# Minibinder mutations against a Methanomicrobiales acylphosphatase

Target, acylphosphatase from Methanomicrobiales: MAIKRSRVIAEGRVQGVGYRMFVRDLAAMYHLNGWVKNCTDGTVEVVIEGEEESVNEMIEAMYARDSYVIRVDRLITKKETPIGDTGFEIRR

Starting minibinder: PSLIEQLSPILSRQQLNVLAKQMRMVEADPEHSREFKKILRDFIREVRRRGADRMTDDQKDELIWQAFKRIGKLMNSFRRKMRALGLLPR

Predicted structure:
């Protein structure tokens, strides 16, 4: 079982539409640690760390394809070296 | 209605879709399937007890988050068991 850490930048209609809460809930459902925050450029930055298959599945779910309110135009993903994050938090 | 459909008053379609996929996955192991259903029944019972139309958005969010943490732990346990049995890649 491989541990993976990914940094993901979400572009689109992703601020002010409940996306950070959606991401937090996904992380809980997939048992992943990390954090999410709004960026000043209008994007949302997400870091998730845990079991590789779960990281990959969560990133696919982060497109929020069935939402009328959230619109993700692009997810930019970068793999990082795992650091042993614990818990998941919404950063301000 | 199915257990998952009974949560439609407080869960988004995306959340319902993820739960449905996970519930399908745990059917491979009766013990985890029973626990998955127990978590959903507990969640539904709490939603009904509090009343979806009487809860604030914050109260709903907290209830949802707590249930999802239980699901995530169960799914992690399920995946570890399946790998130990050789039924999932390591």
């Amino acid at each position: 079982m491989a541990i993976k850490r990914s940094r993901v930048i979400a572009e689109g209609r992703v601020q002010g539409v409940g996306y950070r809460m959606f991401v937090r809930d996904l992380a809980a459902m997939y048992h992943l640690n990390g954090w999410v925050k709004n960026c000043t450029d209008g994007t949302v930055e997400v870091v998730i760390e845990g079991e590789e298959e779960s990281v990959n599945e969560m990133i696919e779910a982060m497109y929020a394809r069935d939402s009328y309110v959230i619109r993700v135009d692009r997810l930019i993903t970068k793999k990082e070296t795992p650091i042993g994050d614990t818990g998941f938090e919404i950063r301000r | 209605p199915s257990l998952i459909e009974q949560l439609s008053p407080i869960l988004s379609r995306q959340q319902l879709n993820v739960l449905a996929k996970q519930m399908r996955m745990v059917e491979a192991d009766p013990e985890h399937s029973r626990e998955f259903k127990k978590i959903l029944r507990d969640f539904i019972r709490e939603v009904r007890r509090r009343g979806a139309d009487r809860m604030t958005d914050d109260q709903k969010d907290e209830l949802i988050w707590q249930a999802f943490k239980r699901i995530g732990k169960l799914m992690n346990s399920f995946r570890r068991k399946m790998r130990a049995l050789g039924l999932l890649p390591r």

All structures and effects on binding described here were predicted by computation, not measured.

1. The first mutant combined F68->M and R83->V, both in binder helix 4. F68 had rested against target D25 and M29, while R83 had touched target M1 and formed salt bridges with E51 and E53. The mutant was predicted to bind more weakly, and the starting design remained the current lead. It could not be placed reliably on the target. Losing the salt bridges or the aromatic ring could each have been responsible.

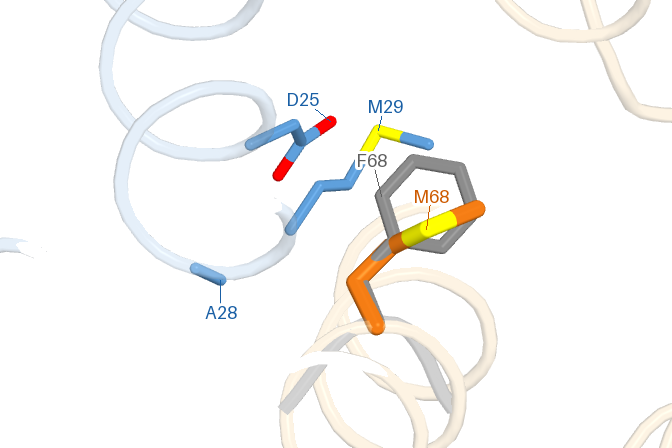
F68->M laid onto the earlier design's pose near target D25, A28 and M29, with the old side chain gray, the new one orange and target residues blue. Each close-up shows one of several predicted models, with close polar atoms joined by dashes; the discussion ignores those that don't recur across predictions.

2. G72->M put a long, flexible side chain on helix 4, where glycine had only grazed target A28, M29 and H31. The calculation disfavored it. No dependable binding arrangement emerged, possibly because the helix lay too close to the target here to accommodate methionine.

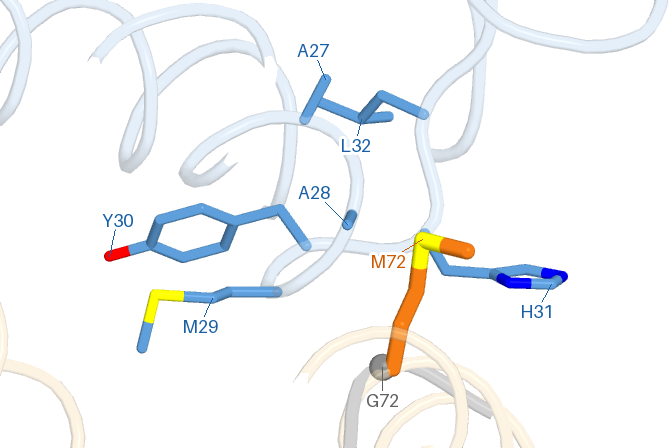
G72->M laid onto the earlier design's pose, beside target residues A27 to L32.

3. G72->I replaced the same glycine, facing target A28, M29 and H31, with a branched hydrophobic residue. The modelled interface deteriorated, and the binder's placement was uncertain. Together with the methionine result, this suggested that glycine's light contact reflected a tight approach to the target, with no cavity to fill.

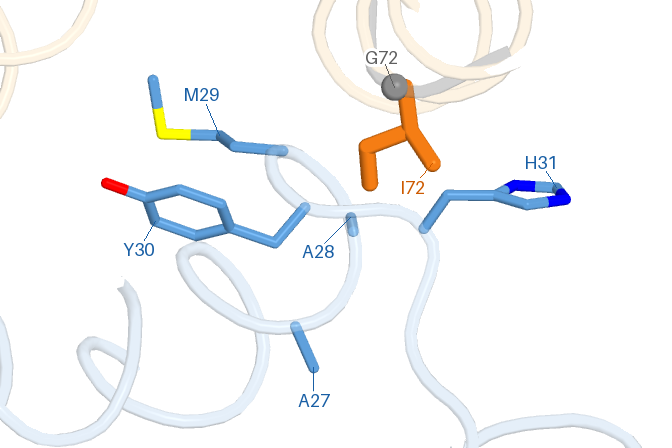
G72->I laid onto the earlier design's pose, beside target residues A27 to H31.

4. N76->T exchanged one small polar residue for another in helix 4, where asparagine had lain against target H31. Predicted binding was about the same, and the mutation was not kept. T76 still touched H31, and binder K73 now did too. That contact apparently did not require the asparagine amide.

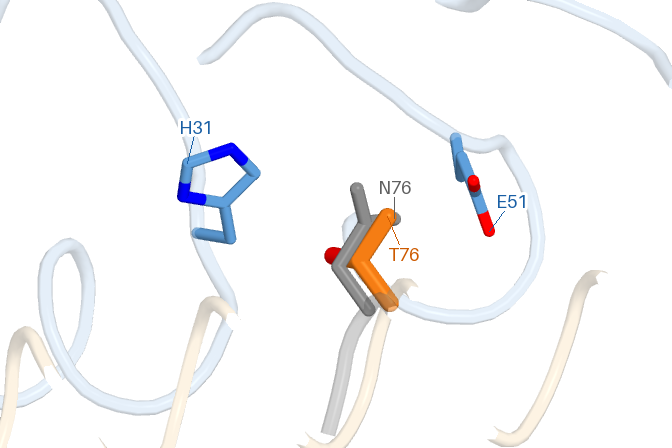
N76->T with target H31 and E51.

5. W65->D replaced a helix 4 tryptophan, which had leaned on target R24, with a short acidic residue. This mutant was predicted to bind more weakly and had no well-defined position on the target. Although aspartate can pair with arginine, it probably offered R24 too little surface, and its charge may have been repelled by the neighboring target D25.

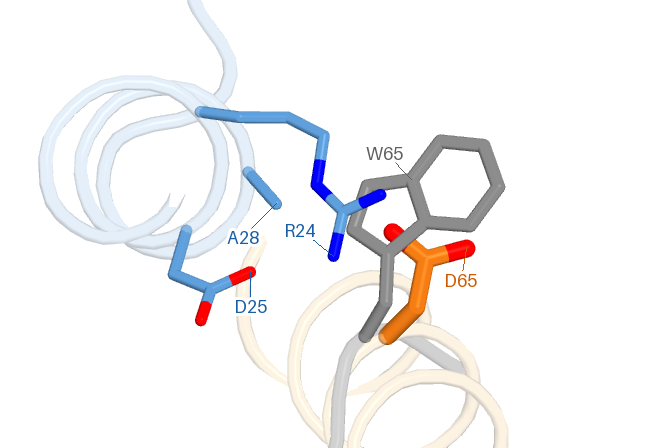
W65->D laid onto the earlier design's pose, with target R24, D25 and A28.

6. W65->H and R79->K were made together in helix 4. W65 had contacted target R24, and R79 had formed a salt bridge with target E57. The modelled interface improved, and this mutant became the current lead. H65 kept the contact with R24, while K79 kept the salt bridge and added a hydrogen bond to target S54. Lysine may have fitted this polar patch better while a smaller ring sufficed beside R24, but neither mutation was tested alone.

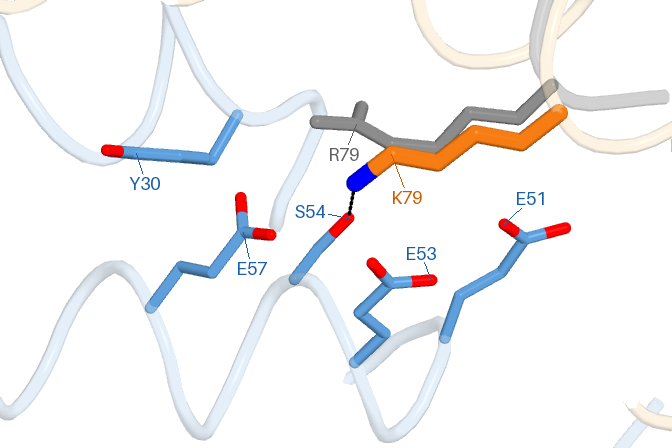
R79->K with target Y30, E51, E53, S54 and E57.

7. Q14->E introduced a negative charge into helix 2, where glutamine had touched target F22, A64 and D66. The calculation showed no clear preference, so the current lead kept Q14. The binder adopted a different pose, however, in which E14 formed a salt bridge with target R13. Repulsion from target D66 may have encouraged the move, and the even result did not show that glutamate suited the original site.

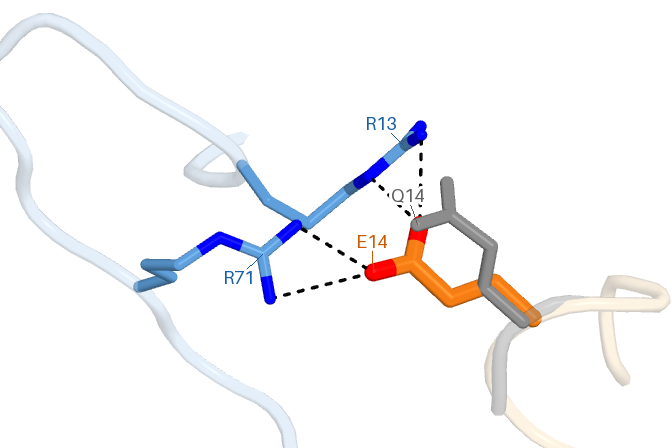
Q14->E with target R13 and R71, the old binder laid onto the new pose.

8. R83->Q removed the charge from the helix 4 residue that had touched target M1 and paired with target E51 and E53. Weaker binding was predicted, and the new contacts could not be assigned with confidence. A neutral amide cannot form salt bridges, so this single mutation pointed to a need for positive charge beside the two glutamates. The same loss may have contributed in mutant 1.

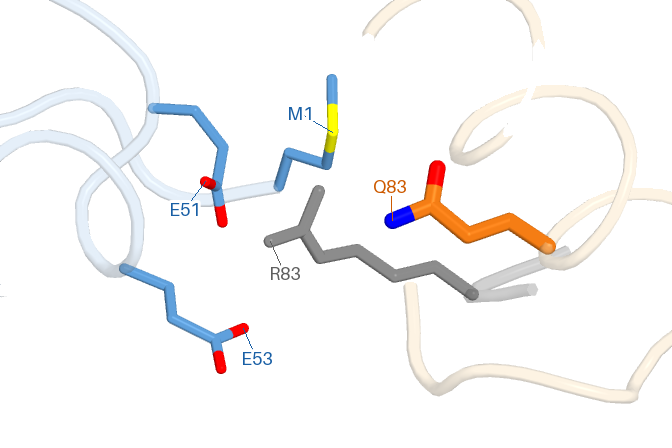
R83->Q with target M1, E51 and E53.

9. Q22->L placed a hydrophobic residue in helix 2, where glutamine had made a hydrogen bond to the backbone of target M29. The mutant was disfavored by the calculation and gave no trustworthy model of the complex. A leucine side chain cannot make that bond, which likely left a polar backbone group on the target without its partner.

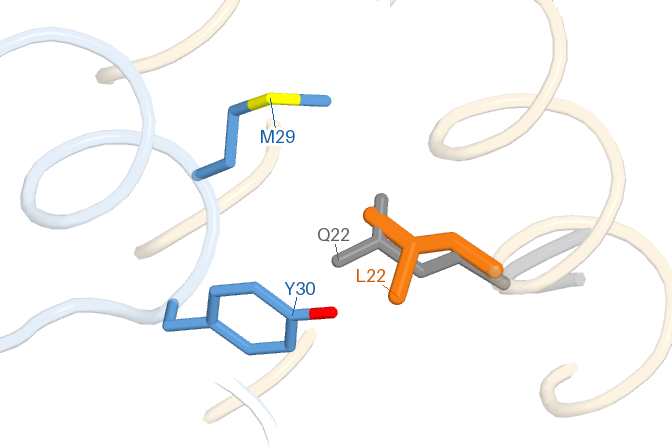
Q22->L laid onto the earlier design's pose, with target M29 and Y30.

10. Q14->M in helix 2 was paired with F68->R in helix 4. Q14 had contacted target F22, A64 and D66, and F68 had covered target D25 and M29. The modelled interface deteriorated sharply, leaving the binding geometry unresolved. Arginine might have paired with D25, but was perhaps a poor substitute for a nonpolar ring beside M29. Its effect could not be separated from that of M14.

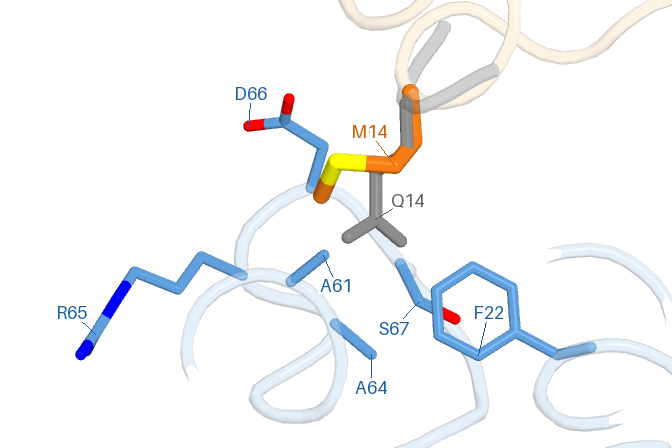
Q14->M laid onto the earlier design's pose, with target residues including F22, A64, D66 and S67.

11. D61->I changed a helix 4 aspartate that had made only glancing contact with target R24 and D25 in the current lead. The mutant was predicted to bind far more tightly and took over as the current lead. I61 settled against target M21, and farther along the helix binder R83 gained close contact with target E51. The likely benefit was a hydrophobic partner for M21, along with the removal of a negative charge near D25.

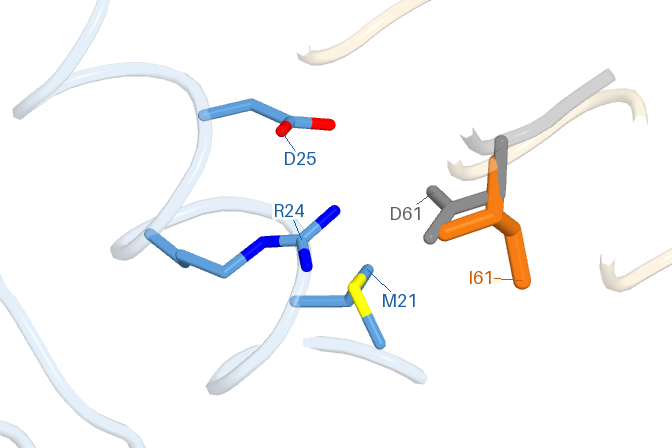
D61->I with target M21, R24 and D25.

12. L19->M in helix 2 came with N76->E in helix 4. L19 had sat against target M29, and N76 against target H31. The calculation strongly disfavored the pair. M19 scarcely reached M29, E76 stayed on H31, and binder R83 lost its close packing with target E51. Looser hydrophobic contact and a new negative charge near E51 were both plausible causes, and the double mutant did not distinguish them.

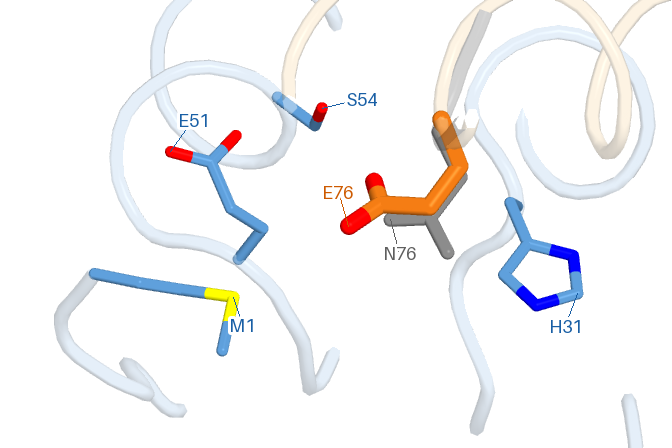
N76->E with target M1, H31, E51 and S54.

13. H65->Y in helix 4 was combined with L88->N in a loop near the binder's C terminus. H65 had touched target R24 and hydrogen-bonded to target D25, while L88 had just brushed target E53. Predicted binding was much weaker. Y65 contacted target R24 and A28 but lacked the bond to D25, and N88 made no lasting contact. Binder Q14 also lost its contacts with target A64 and S67 and its hydrogen bond to the backbone of target R65. These lost interactions may have mattered, but neither mutation could be singled out, and bulk alone was a doubtful explanation because tryptophan had fitted at position 65 earlier.

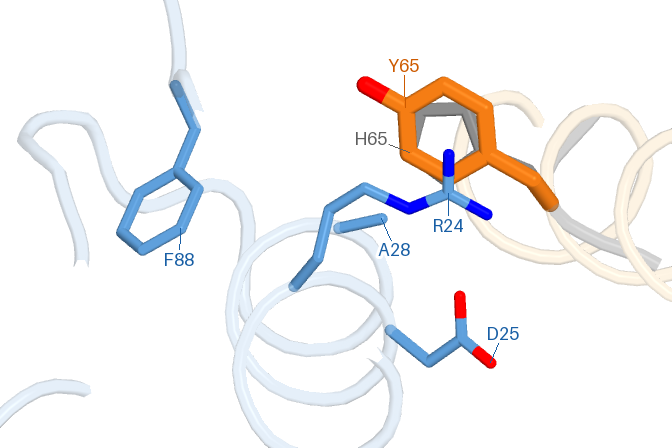
H65->Y with target R24, D25, A28 and F88.

14. L19->K and F68->L altered residues in helices 2 and 4 that had both pressed against target M29, with F68 also reaching target D25. The modelled interface deteriorated greatly, and no reliable arrangement of the two proteins was found. Adding a charge while shrinking the phenylalanine probably disrupted the hydrophobic surroundings of M29, though each mutation's share was unknown.

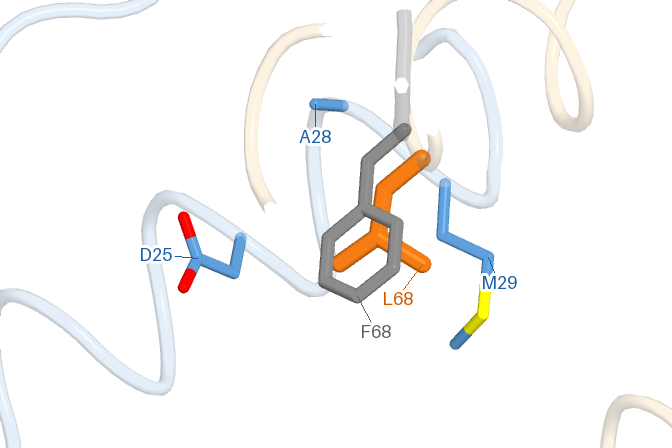
F68->L with target D25, A28 and M29.

15. Q15->R put a longer, positively charged side chain in helix 2, where glutamine had only skimmed target D25 and M29 in the current lead. The calculation favored this mutant, which became the current lead. R15 formed a salt bridge with D25 and lay against target F22. Binder N17 gained a hydrogen bond to target D66, while binder Q14 lost its contact with target A64 and its bond to the backbone of target R65. Arginine probably suited the site by reaching both an acidic and an aromatic neighbor.

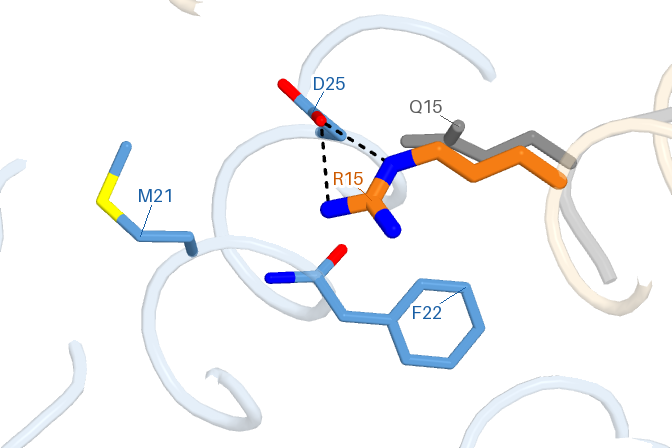
Q15->R with target M21, F22 and D25.

16. Q22->W and M25->N were both in binder helix 2. Q22 had hydrogen-bonded to the backbone of target M29, and M25 had made marginal contact with target E57. The mutant was predicted to bind far more weakly, and its position on the target was uncertain. As with Q22->L, losing the glutamine's hydrogen bond was a likely factor, although tryptophan's bulk or the change at position 25 could have added to it.

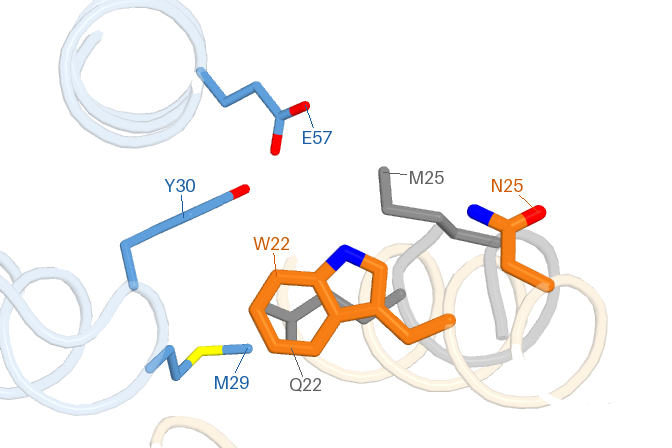
Q22->W and M25->N with target M29, Y30 and E57.

17. I61->V trimmed one carbon from the helix 4 residue that had rested on target M21. The modelled interface was essentially unchanged, and I61 was retained. Valine also reached M21, suggesting that either branched hydrophobic side chain could serve here.

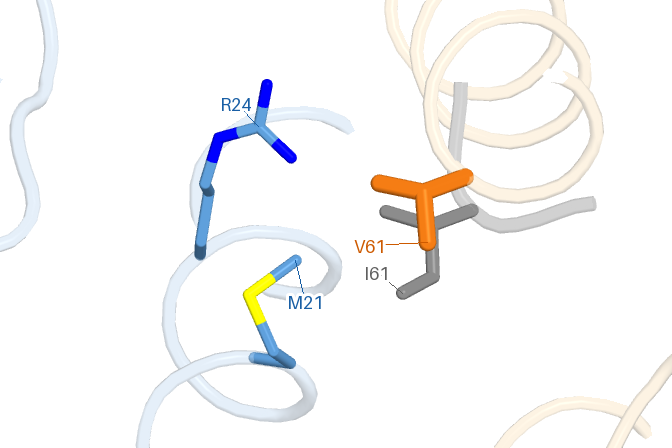
I61->V with target M21 and R24.

18. N17->Y replaced the helix 2 asparagine that had hydrogen-bonded to target D66. Predicted binding stayed about level, and the mutation was not carried forward. Y17 lay against D66 without that bond. Meanwhile, binder R13 gained a hydrogen bond to the D66 backbone, and binder Q14 gained contact with target A64 and a hydrogen bond to target S67. These additions may have offset the lost bond.

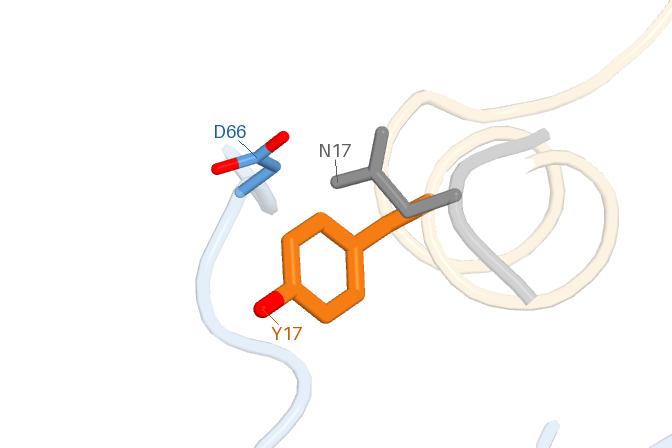
N17->Y with target D66.

The best design overall was mutant 15, which carried Q15->R, D61->I, W65->H and R79->K. It was predicted to bind far more tightly than the starting design, and its interface was modelled with confidence.

Final design: PSLIEQLSPILSRQRLNVLAKQMRMVEADPEHSREFKKILRDFIREVRRRGADRMTDDQKIELIHQAFKRIGKLMNSFKRKMRALGLLPR

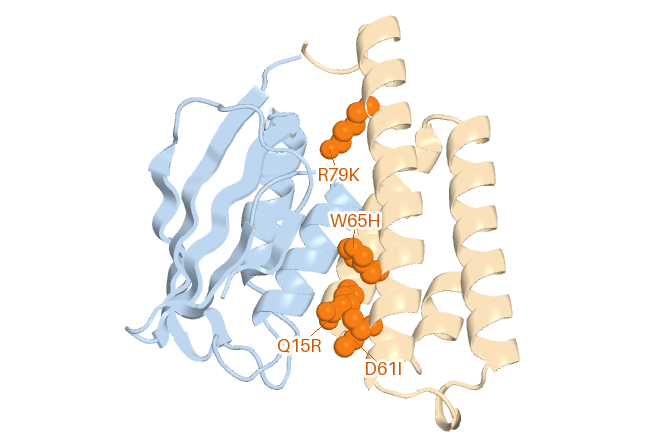
The whole final complex, with the target pale blue, the binder pale orange and the side chains changed by Q15->R, D61->I, W65->H and R79->K as orange spheres.

Against this target, the predictions favored hydrophobic side chains facing target M21 and M29. Isoleucine at binder position 61, against M21, gave the largest gain, and valine did about as well. Binder V18, L19 and F68 surrounded M29, and Q22 hydrogen-bonded to its backbone. Every mutant that altered L19, Q22 or F68 was disfavored, although only Q22 was changed on its own.

The predictions also favored positive charges opposite the target's acidic residues: binder R15 at target D25, K79 at E51 and E57, and R83 at E51. Binder H65 supplied a ring against target R24 and a hydrogen bond to D25, though its benefit was never separated from that of K79. Binder positions 17 and 76 were more tolerant, accepting tyrosine and threonine respectively. The calculations argued against large side chains at binder position 72, aspartate at 61 or 65 near target D25, loss of the charge at 83, and loss of the glutamine at 22.